# Side-chain chemistry of a minibinder against a cytidylate kinase-like protein

The site on this cytidylate kinase-like family protein from *Ligaoa zhengdingensis* posed a problem of mixed chemistry. Its largely helical surface placed nonpolar side chains among acidic and basic ones, so a binder had to cover hydrophobic groups without depriving nearby charges of water or a partner.

Target sequence: MKHPVIVTISRQYGSGGRTIGRLLAEKLGVPFYDKELIELAAKESGLDESVLASADEQVSSSLLYSLSLGMYAGVGRADSMNGLSINDRVYVHQAKVIRDIAQKGPCVIVGRCADSILAGRADVVSVYIHASREARLRRVVEQYGMDPHRAENELQKIDKRRTAYHDYYADTKWGRAENYQLSLDTSRLSDEGAAAAISTYLEFFDPAANK

Starting sequence of the 94-residue helical minibinder: SSALDEAQKAYDEFMDALSKVPPSISLEHLGNAAKDLIILAKRGKDIPDEIIEQVRLMLVEQAENMKPEDYRALSKALDKYLDKIREVMKELRQ

A model of the two together, with the target as the first chain:
Amino acid sequence: MKHPVIVTISRQYGSGGRTIGRLLAEKLGVPFYDKELIELAAKESGLDESVLASADEQVSSSLLYSLSLGMYAGVGRADSMNGLSINDRVYVHQAKVIRDIAQKGPCVIVGRCADSILAGRADVVSVYIHASREARLRRVVEQYGMDPHRAENELQKIDKRRTAYHDYYADTKWGRAENYQLSLDTSRLSDEGAAAAISTYLEFFDPAANK
Amino acid sequence: SSALDEAQKAYDEFMDALSKVPPSISLEHLGNAAKDLIILAKRGKDIPDEIIEQVRLMLVEQAENMKPEDYRALSKALDKYLDKIREVMKELRQ
């Protein structure tokens, strides 16, 4: 990697984006952070306590906390204690974790609005990975084991949830090509080929170019 | 009683299926959400259909991180459980 950078990956459901991100991180010799690892780091830094230690110990609050960790940005109401919803408290905490990860050095980060959280940094390369509906349906049925009669509906619901979560917390719209350094259609690429394409872009990326 | 007993049985079966899949923090969150649903149902609290659907989508989100046979088993057990929760909600709203 010519310049050490942080790569953020946003992706459509079933496009292979997480796997491509993992392969890219291996190719570059840098750490890989997916949703699971970000949430684990957040838990280890006290997220559960910071949200659940409030005066509101109702089962309803516990359920909303679990849904917020699952990226649900629906009808979150302000918590009576602080005027912030459970969703907002989770988001703020995870954003701090992502910024800390970025301070440690070059890496690949998948999801959780990392592109928006790290926006404005010259050493961030934002990538959007997408594929045709047909390619995504094939992957989720053949590789993930989803029911072929339900797959399209489930795929659309996850993409809608990702869009809603991103658009609620970010200043940019999900998936618009101008919001990313690289937007890549993987319909006719292997996961390895897509990772190689991103790696090639990074070879030519110069954070100081055209200033 | 019978709808709630069926929901409890389906919950137990789902949690048993979940215990057989390699653990992850995301699956822990799913288990916690499933637990909260049965607690709320037992307390006679209304659970909007949208919330039930969001719990389902927590599993769908994780399909790429699982063996397909594990996803199918969990999906089947979760669907059965969530359908029983929906039946309890229908009775509650009468």
């Amino acid at each position: 990697m010519k310049h050490p950078v942080i790569v953020t990956i946003s992706r459509q459901y079933g496009s292979g984006g997480r796997t491509i991100g993992r392969l890219l991180a291996e190719k570059l010799g840098v750490p890989f952070y997916d949703k699971e690892l970000i949430e684990l780091a957040a838990k280890e830094s006290g997220l559960d306590e910071s949200v659940l230690a409030s005066a509101d110990e109702q089962v309803s609050s516990s359920l909303l906390y679990s849904l917020s960790l699952g990226m649900y940005a629906g009808v979150g109401r302000a918590d009576s204690m602080n005027g912030l919803s459970i969703n907002d408290r989770v988001y703020v905490h995870q954003a701090k974790v992502i910024r800390d990860i970025a301070q440690k050095g070059p890496c690949v980060i998948v999801g959780r609005c990392a592109d928006s959280i790290l926006a404005g940094r010259a050493d961030v390369v934002s990538v959007y990975i997408h594929a045709s509906r047909e390619a995504r349906l094939r992957r989720v049925v053949e590789q993930y084991g989803m029911d072929p009669h339900r797959a399209e509906n489930e795929l659309q619901k996850i993409d809608k949830r990702r869009t809603a979560y991103h658009d609620y917390y970010a200043d940019t719209k999900w998936g618009r090509a101008e919001n990313y350094q690289l937007s890549l259609d993987t319909s006719r690429l292997s996961d390895e080929g897509a990772a190689a394409a991103i790696s090639t872009y990074l070879e030519f990326f110069d954070p100081a170019a055209n200033k | 009683s019978s709808a709630l007993d069926e929901a409890q049985k389906a919950y137990d079966e789902f949690m048993d299926a979940l215990s057989k899949v390699p653990p992850s923090i995301s699956l822990e969150h799913l288990g916690n959400a499933a637990k909260d649903l049965i607690i709320l149902a037992k307390r006679g609290k209304d659970i909007p259909d949208e919330i039930i659907e969001q719990v389902r989508l927590m599993l769908v989100e994780q399909a790429e991180n699982m063996k397909p046979e594990d996803y199918r088993a969990l999906s089947k057990a979760l669907d059965k459980y969530l359908d029983k929760i929906r039946e309890v909600m229908k009775e509650l709203r009468q």

All structures, gains, losses and neutral effects described here were computational estimates, not measurements. Each round edited the best design so far, called the current lead, and was compared with it.

## Round 1: Q54A

Binder Gln54, in helix 3, lay against target Leu67 and Tyr72 and hydrogen-bonded to Arg161. The prediction was that Q54A, if tested, should come out level with the starting design, which remained the current lead. Alanine kept both nonpolar contacts and lost the hydrogen bond, while binder Leu57 came to rest against Arg161. The bond was apparently dispensable.

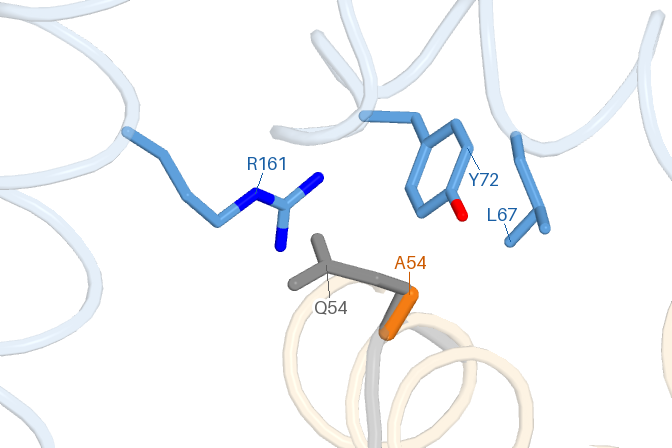
Q54A, with the old side chain in gray, the new one in orange, and target Leu67, Tyr72 and Arg161 in blue. Here and below, any dashes link polar atoms that lie close in one sampled model; the description keeps to bonds found in a majority of the models.

## Round 2: E50F

Binder Glu50, a turn earlier in helix 3, touched and hydrogen-bonded to target Tyr72. There was reason to expect that E50F made binding neither stronger nor weaker, and it was not retained. Phenylalanine met target Tyr72 and Arg77, perhaps repaying the lost hydrogen bond with added surface contact.

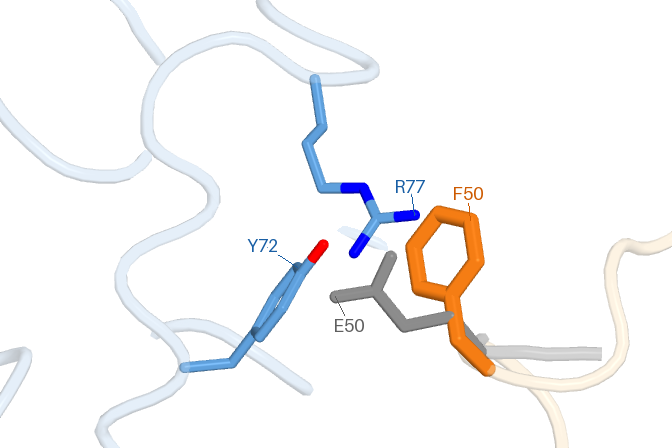
E50F beside target Tyr72 and Arg77.

## Round 3: L37Y

Binder Leu37, in helix 2, rested on target Leu63. As modelled, the L37Y mutant looked like an even trade and was set aside. Tyrosine reached only the same leucine, so its larger ring seemed to add little. Binder Glu50 lost its contacts with target Tyr72, and binder Ile51 parted from Leu63.

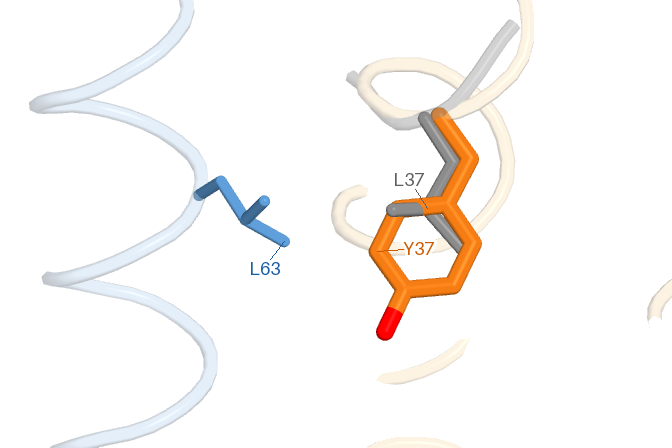
L37Y beside target Leu63.

## Round 4: S24L and E61F

Binder Ser24, in a loop, grazed target Glu36, while binder Glu61, in helix 3, touched target Ile158 and formed a salt bridge with Arg162. If tested, S24L with E61F was expected to fall behind the current lead, and both were dropped. Leu24 settled against Glu36, and Phe61 against target Met71, Tyr72 and Ile158. The added nonpolar contact may not have repaid the lost salt bridge, although neither edit was isolated.

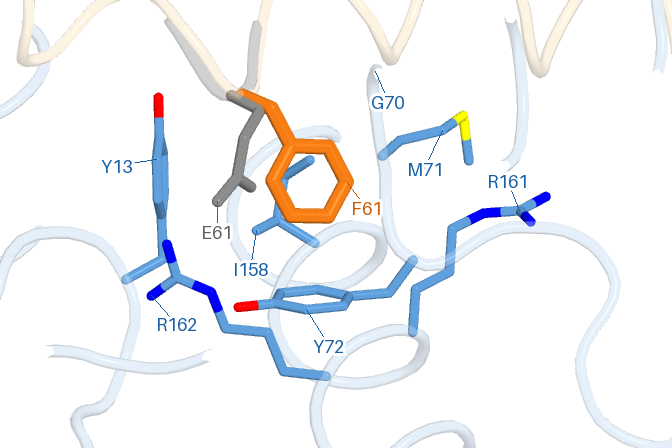
E61F among target residues including Met71, Tyr72, Ile158 and Arg162.

## Round 5: V60L and R72D

Binder Val60, in helix 3, nestled among target Tyr13, Glu154 and Ile158, its backbone hydrogen-bonded to Tyr13. Binder Arg72, in helix 4, touched target Gly145. There were grounds to expect weaker binding from V60L with R72D, and neither was kept. Leu60 preserved the backbone bond but exchanged side-chain contact with Tyr13 for target Met146, and Asp72 found no lasting partner. Either change could have been responsible.

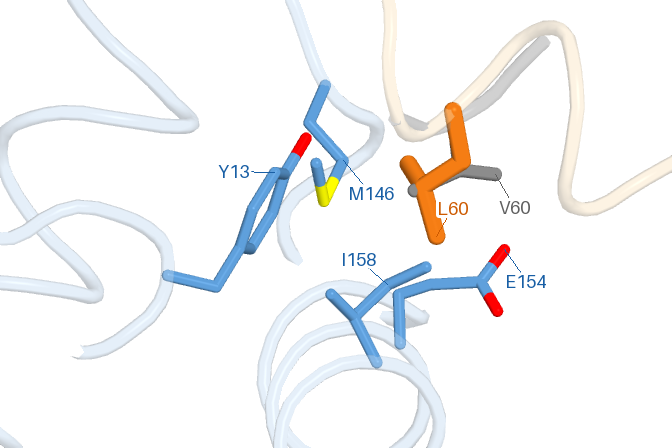
V60L with target Tyr13, Met146, Glu154 and Ile158.

## Round 6: V60Q

V60Q alone replaced the same valine between target Tyr13, Glu154 and Ile158. The mutant looked like a step backward in the predictions and was discarded. Glutamine kept the backbone bond and the Glu154 contact but no longer fitted against Tyr13 or Ile158. This suggested that the space suited a compact nonpolar branch better than a flexible amide.

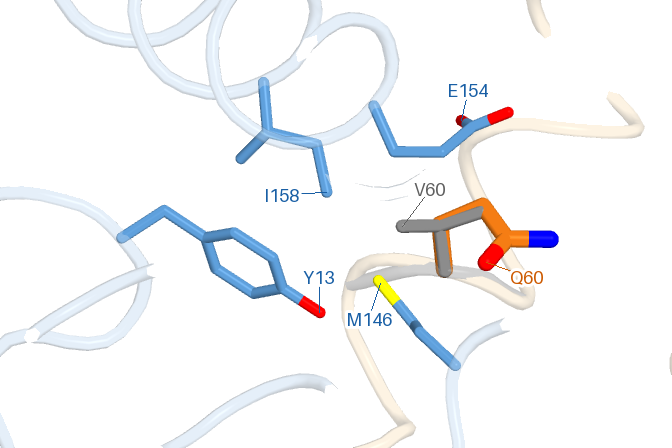
V60Q with target Tyr13, Met146, Glu154 and Ile158.

## Round 7: Q62I

Binder Gln62, in helix 3, only brushed target Lys35. In a test, Q62I was predicted to come out ahead, and it entered the current lead. Isoleucine made the same marginal contact, so the contacts did not explain the gain.

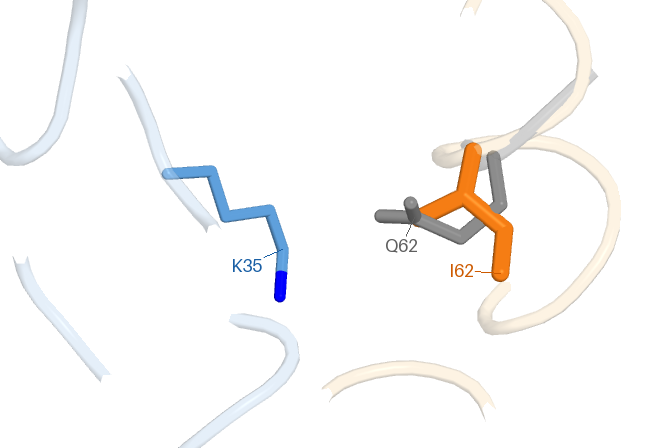
Q62I beside target Lys35.

## Round 8: E53Q, E61L and D79Y

Binder Glu53, in helix 3, formed a salt bridge with target Lys157, as did binder Asp79, in helix 4, with target Arg150. Binder Glu61 now paired with target Arg11, Arg161 and Arg162 and touched Lys35 and Ile158. There was reason to expect far weaker binding from E53Q, E61L and D79Y together, and all were rejected. The binder could not be placed reliably, leaving its new contacts unknown. Removing acids that faced basic target residues was a plausible cause, but their individual shares could not be separated.

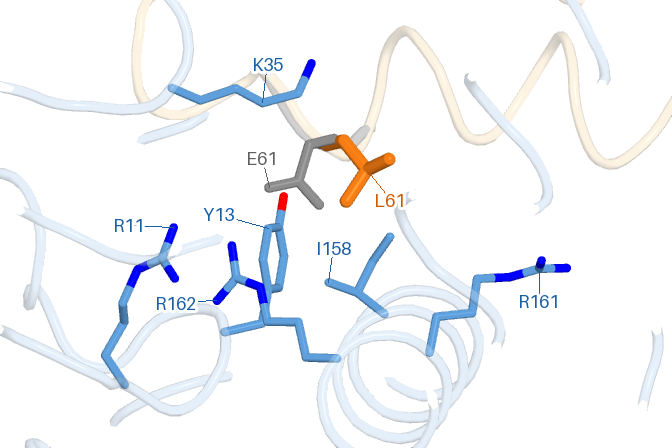
E61L with target residues including Arg11, Lys35, Arg161 and Arg162.

## Round 9: K9E, K45R and E50D

Binder Lys9, in helix 1, and Lys45, in a loop, had no persistent target contact, whereas binder Glu50 bonded to target Tyr72 and now also paired with Arg77. The mutant carrying K9E, K45R and E50D looked computationally neutral and was not adopted. Glu9 remained unengaged, Arg45 skimmed target Ser60, and the shorter Asp50 switched to a salt bridge with target Arg161. One basic partner may have substituted for another.

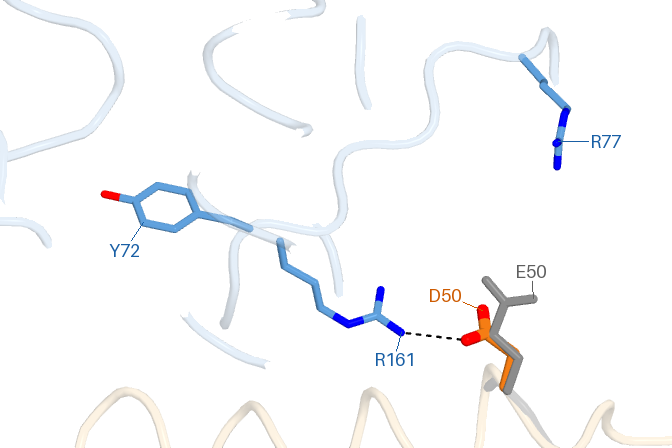
E50D with target Tyr72, Arg77 and Arg161.

## Round 10: L40V and E61W

Binder Leu40, in helix 2, leaned on target Val59, and binder Glu61 faced the target's arginine cluster. If tested, L40V with E61W was expected to finish far behind the current lead, which stayed unchanged. The shorter Val40 lost its hold on Val59, and Trp61 met only target Lys35. Binder Glu64 gained a salt bridge with target Arg162, apparently too little compensation. Losing the charge at position 61 again seemed costly, although L40V may have contributed.

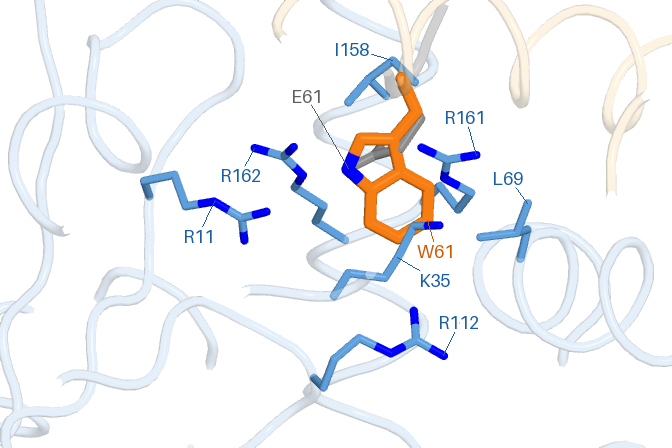
E61W with target residues including Arg11, Lys35, Arg161 and Arg162.

## Round 11: I25P, H29A and E50F

In binder helix 2, Ile25 lay along target Glu36, Glu39, Leu40 and Lys43, with a backbone hydrogen bond to Glu36. Binder His29 bonded to target Glu39 and touched Leu69, while binder Glu50 engaged target Tyr72 and Arg77. The modelled mutant with I25P, H29A and E50F looked like an improvement and became the current lead.

Pro25 stayed against Glu36, Glu39 and Leu40 but lost Lys43 and the backbone bond. Ala29 kept only Leu69, and Phe50 lightly touched target Tyr72 and Val75. This sparser interface did not explain the gain. Proline often suits the start of a helix and may have steadied this one, but no single edit could be credited, and E50F alone had earlier been neutral.

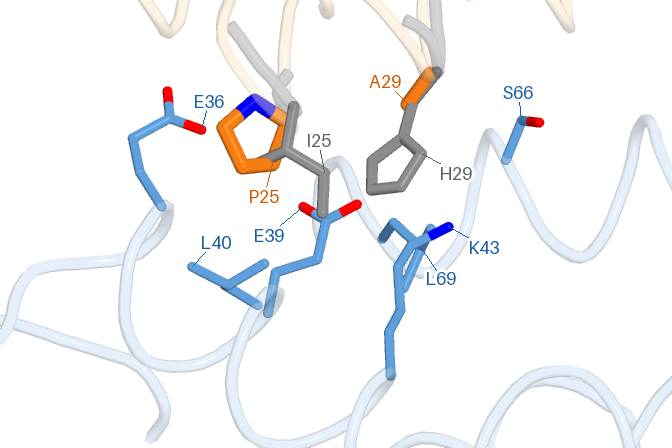
I25P and H29A with target residues including Glu36, Glu39, Leu40, Lys43 and Leu69.

## Round 12: I39E and Q54M

Binder Ile39, in helix 2, contacted target Val59, and binder Gln54 still touched target Leu67 and Tyr72 and bonded to Arg161. There was reason to expect that I39E with Q54M strengthened binding, and both were carried forward. The binder's new Glu39 scarcely reached Val59, while Met54 lay against target Leu67 and Ala73. Since alanine had been tolerated at position 54, methionine plausibly gave up an unneeded hydrogen bond while offering more nonpolar surface. A contribution from I39E could not be excluded.

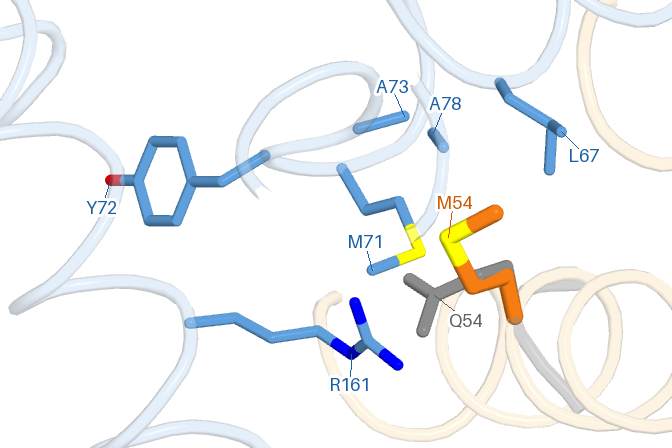
Q54M with target residues including Leu67, Tyr72, Ala73 and Arg161.

## Round 13: I62Q

Binder Ile62 now sat at the fringe of target Glu36, and I62Q restored the original residue. If tested, the reversion was expected to draw level with the current lead, so isoleucine stayed. Gln62 gained a hydrogen bond to Glu36 as binder Asn65 lost its own, possibly an even exchange. The earlier advantage of isoleucine thus seemed to depend on the surrounding sequence.

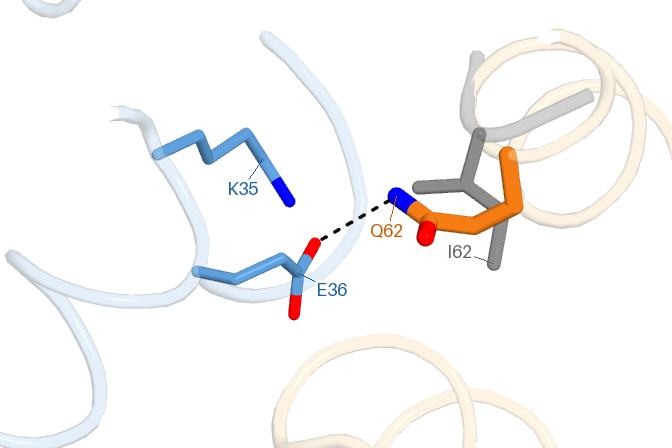
I62Q beside target Lys35 and Glu36.

## Round 14: D79E

D79E lengthened the binder acid paired with target Arg150. Binding was expected to be neither stronger nor weaker, and aspartate was retained. Glu79 preserved the salt bridge while approaching the like charge of target Glu154, suggesting that the pairing tolerated either length.

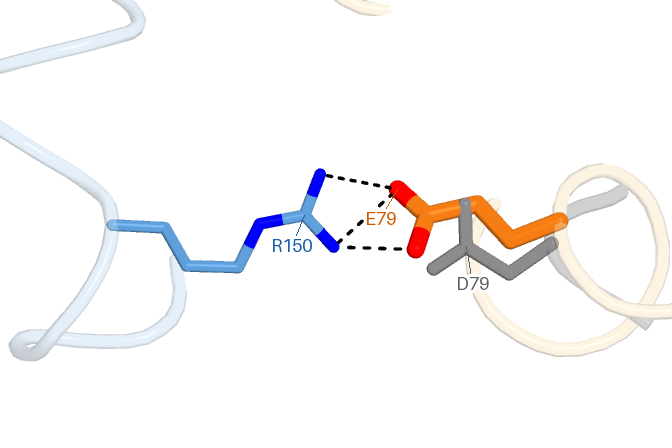
D79E beside target Arg150.

## Round 15: V60R

Binder Val60 still occupied the space between target Tyr13, Glu154 and Ile158. In the predictions, the V60R mutant looked like a large step backward, and it was rejected. Arg60 formed a salt bridge with Glu154, but binder Arg56 lost its own bridge to that residue. The new side chain also left Tyr13 and approached positively charged target Arg150. Arginine probably displaced an existing partner while adding bulk and repulsion.

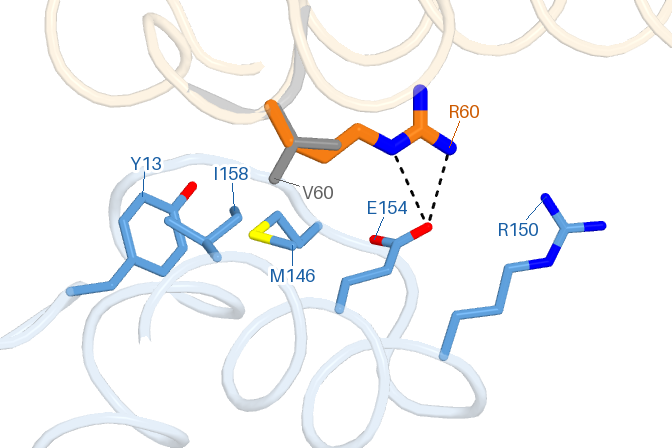
V60R with target Tyr13, Met146, Arg150, Glu154 and Ile158.

## The design carrying I25P, H29A, I39E, E50F, Q54M and Q62I

The best design overall emerged from round 12. It was predicted to be far better than the start, and its interface was modelled with confidence.

Final sequence: SSALDEAQKAYDEFMDALSKVPPSPSLEALGNAAKDLIELAKRGKDIPDFIIEMVRLMLVEIAENMKPEDYRALSKALDKYLDKIREVMKELRQ

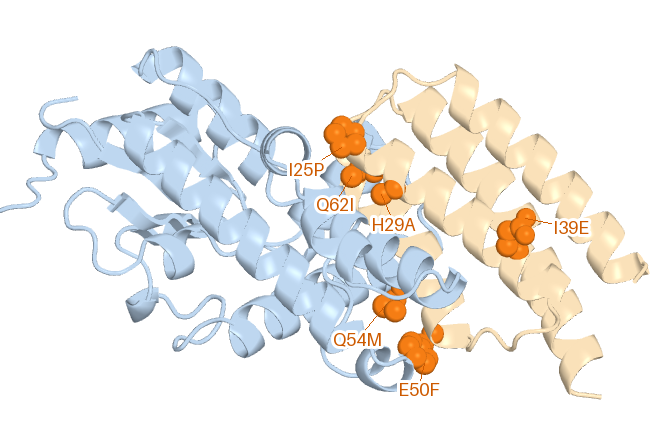
The final complex, with the target in pale blue, the binder in pale orange and the side chains that differ from the start as orange spheres.

## What the target wanted from a binder

The predictions favored an interface centered on binder helix 3, with a compact nonpolar residue at position 60 and an acid at 61. Valine fitted against target Tyr13 and Ile158, and every design with a longer replacement fared worse. Glu61 faced target Arg162 and neighboring arginines, and every design with a hydrophobic replacement also fell behind, although always alongside other edits. Binder Glu53, Arg56 and Asp79 supplied further charge pairs with target Lys157, Glu154 and Arg150, respectively, and either acid served at 79.

Nonpolar binder residues at 37, 40, 51, 54 and 58 covered the target stretch containing Val59, Leu63 and Leu67. Binder Met54 and Pro25 were each favored as part of a combination, whereas positions 50 and 62 accepted both polar and nonpolar side chains. Binder Ser26, Asp36, Glu64 and Asn65 provided hydrogen bonds but were never varied. The predictions argued against enlarging position 60, placing positive charge there beside target Arg150, or trading the acid at the arginine cluster for hydrophobic bulk.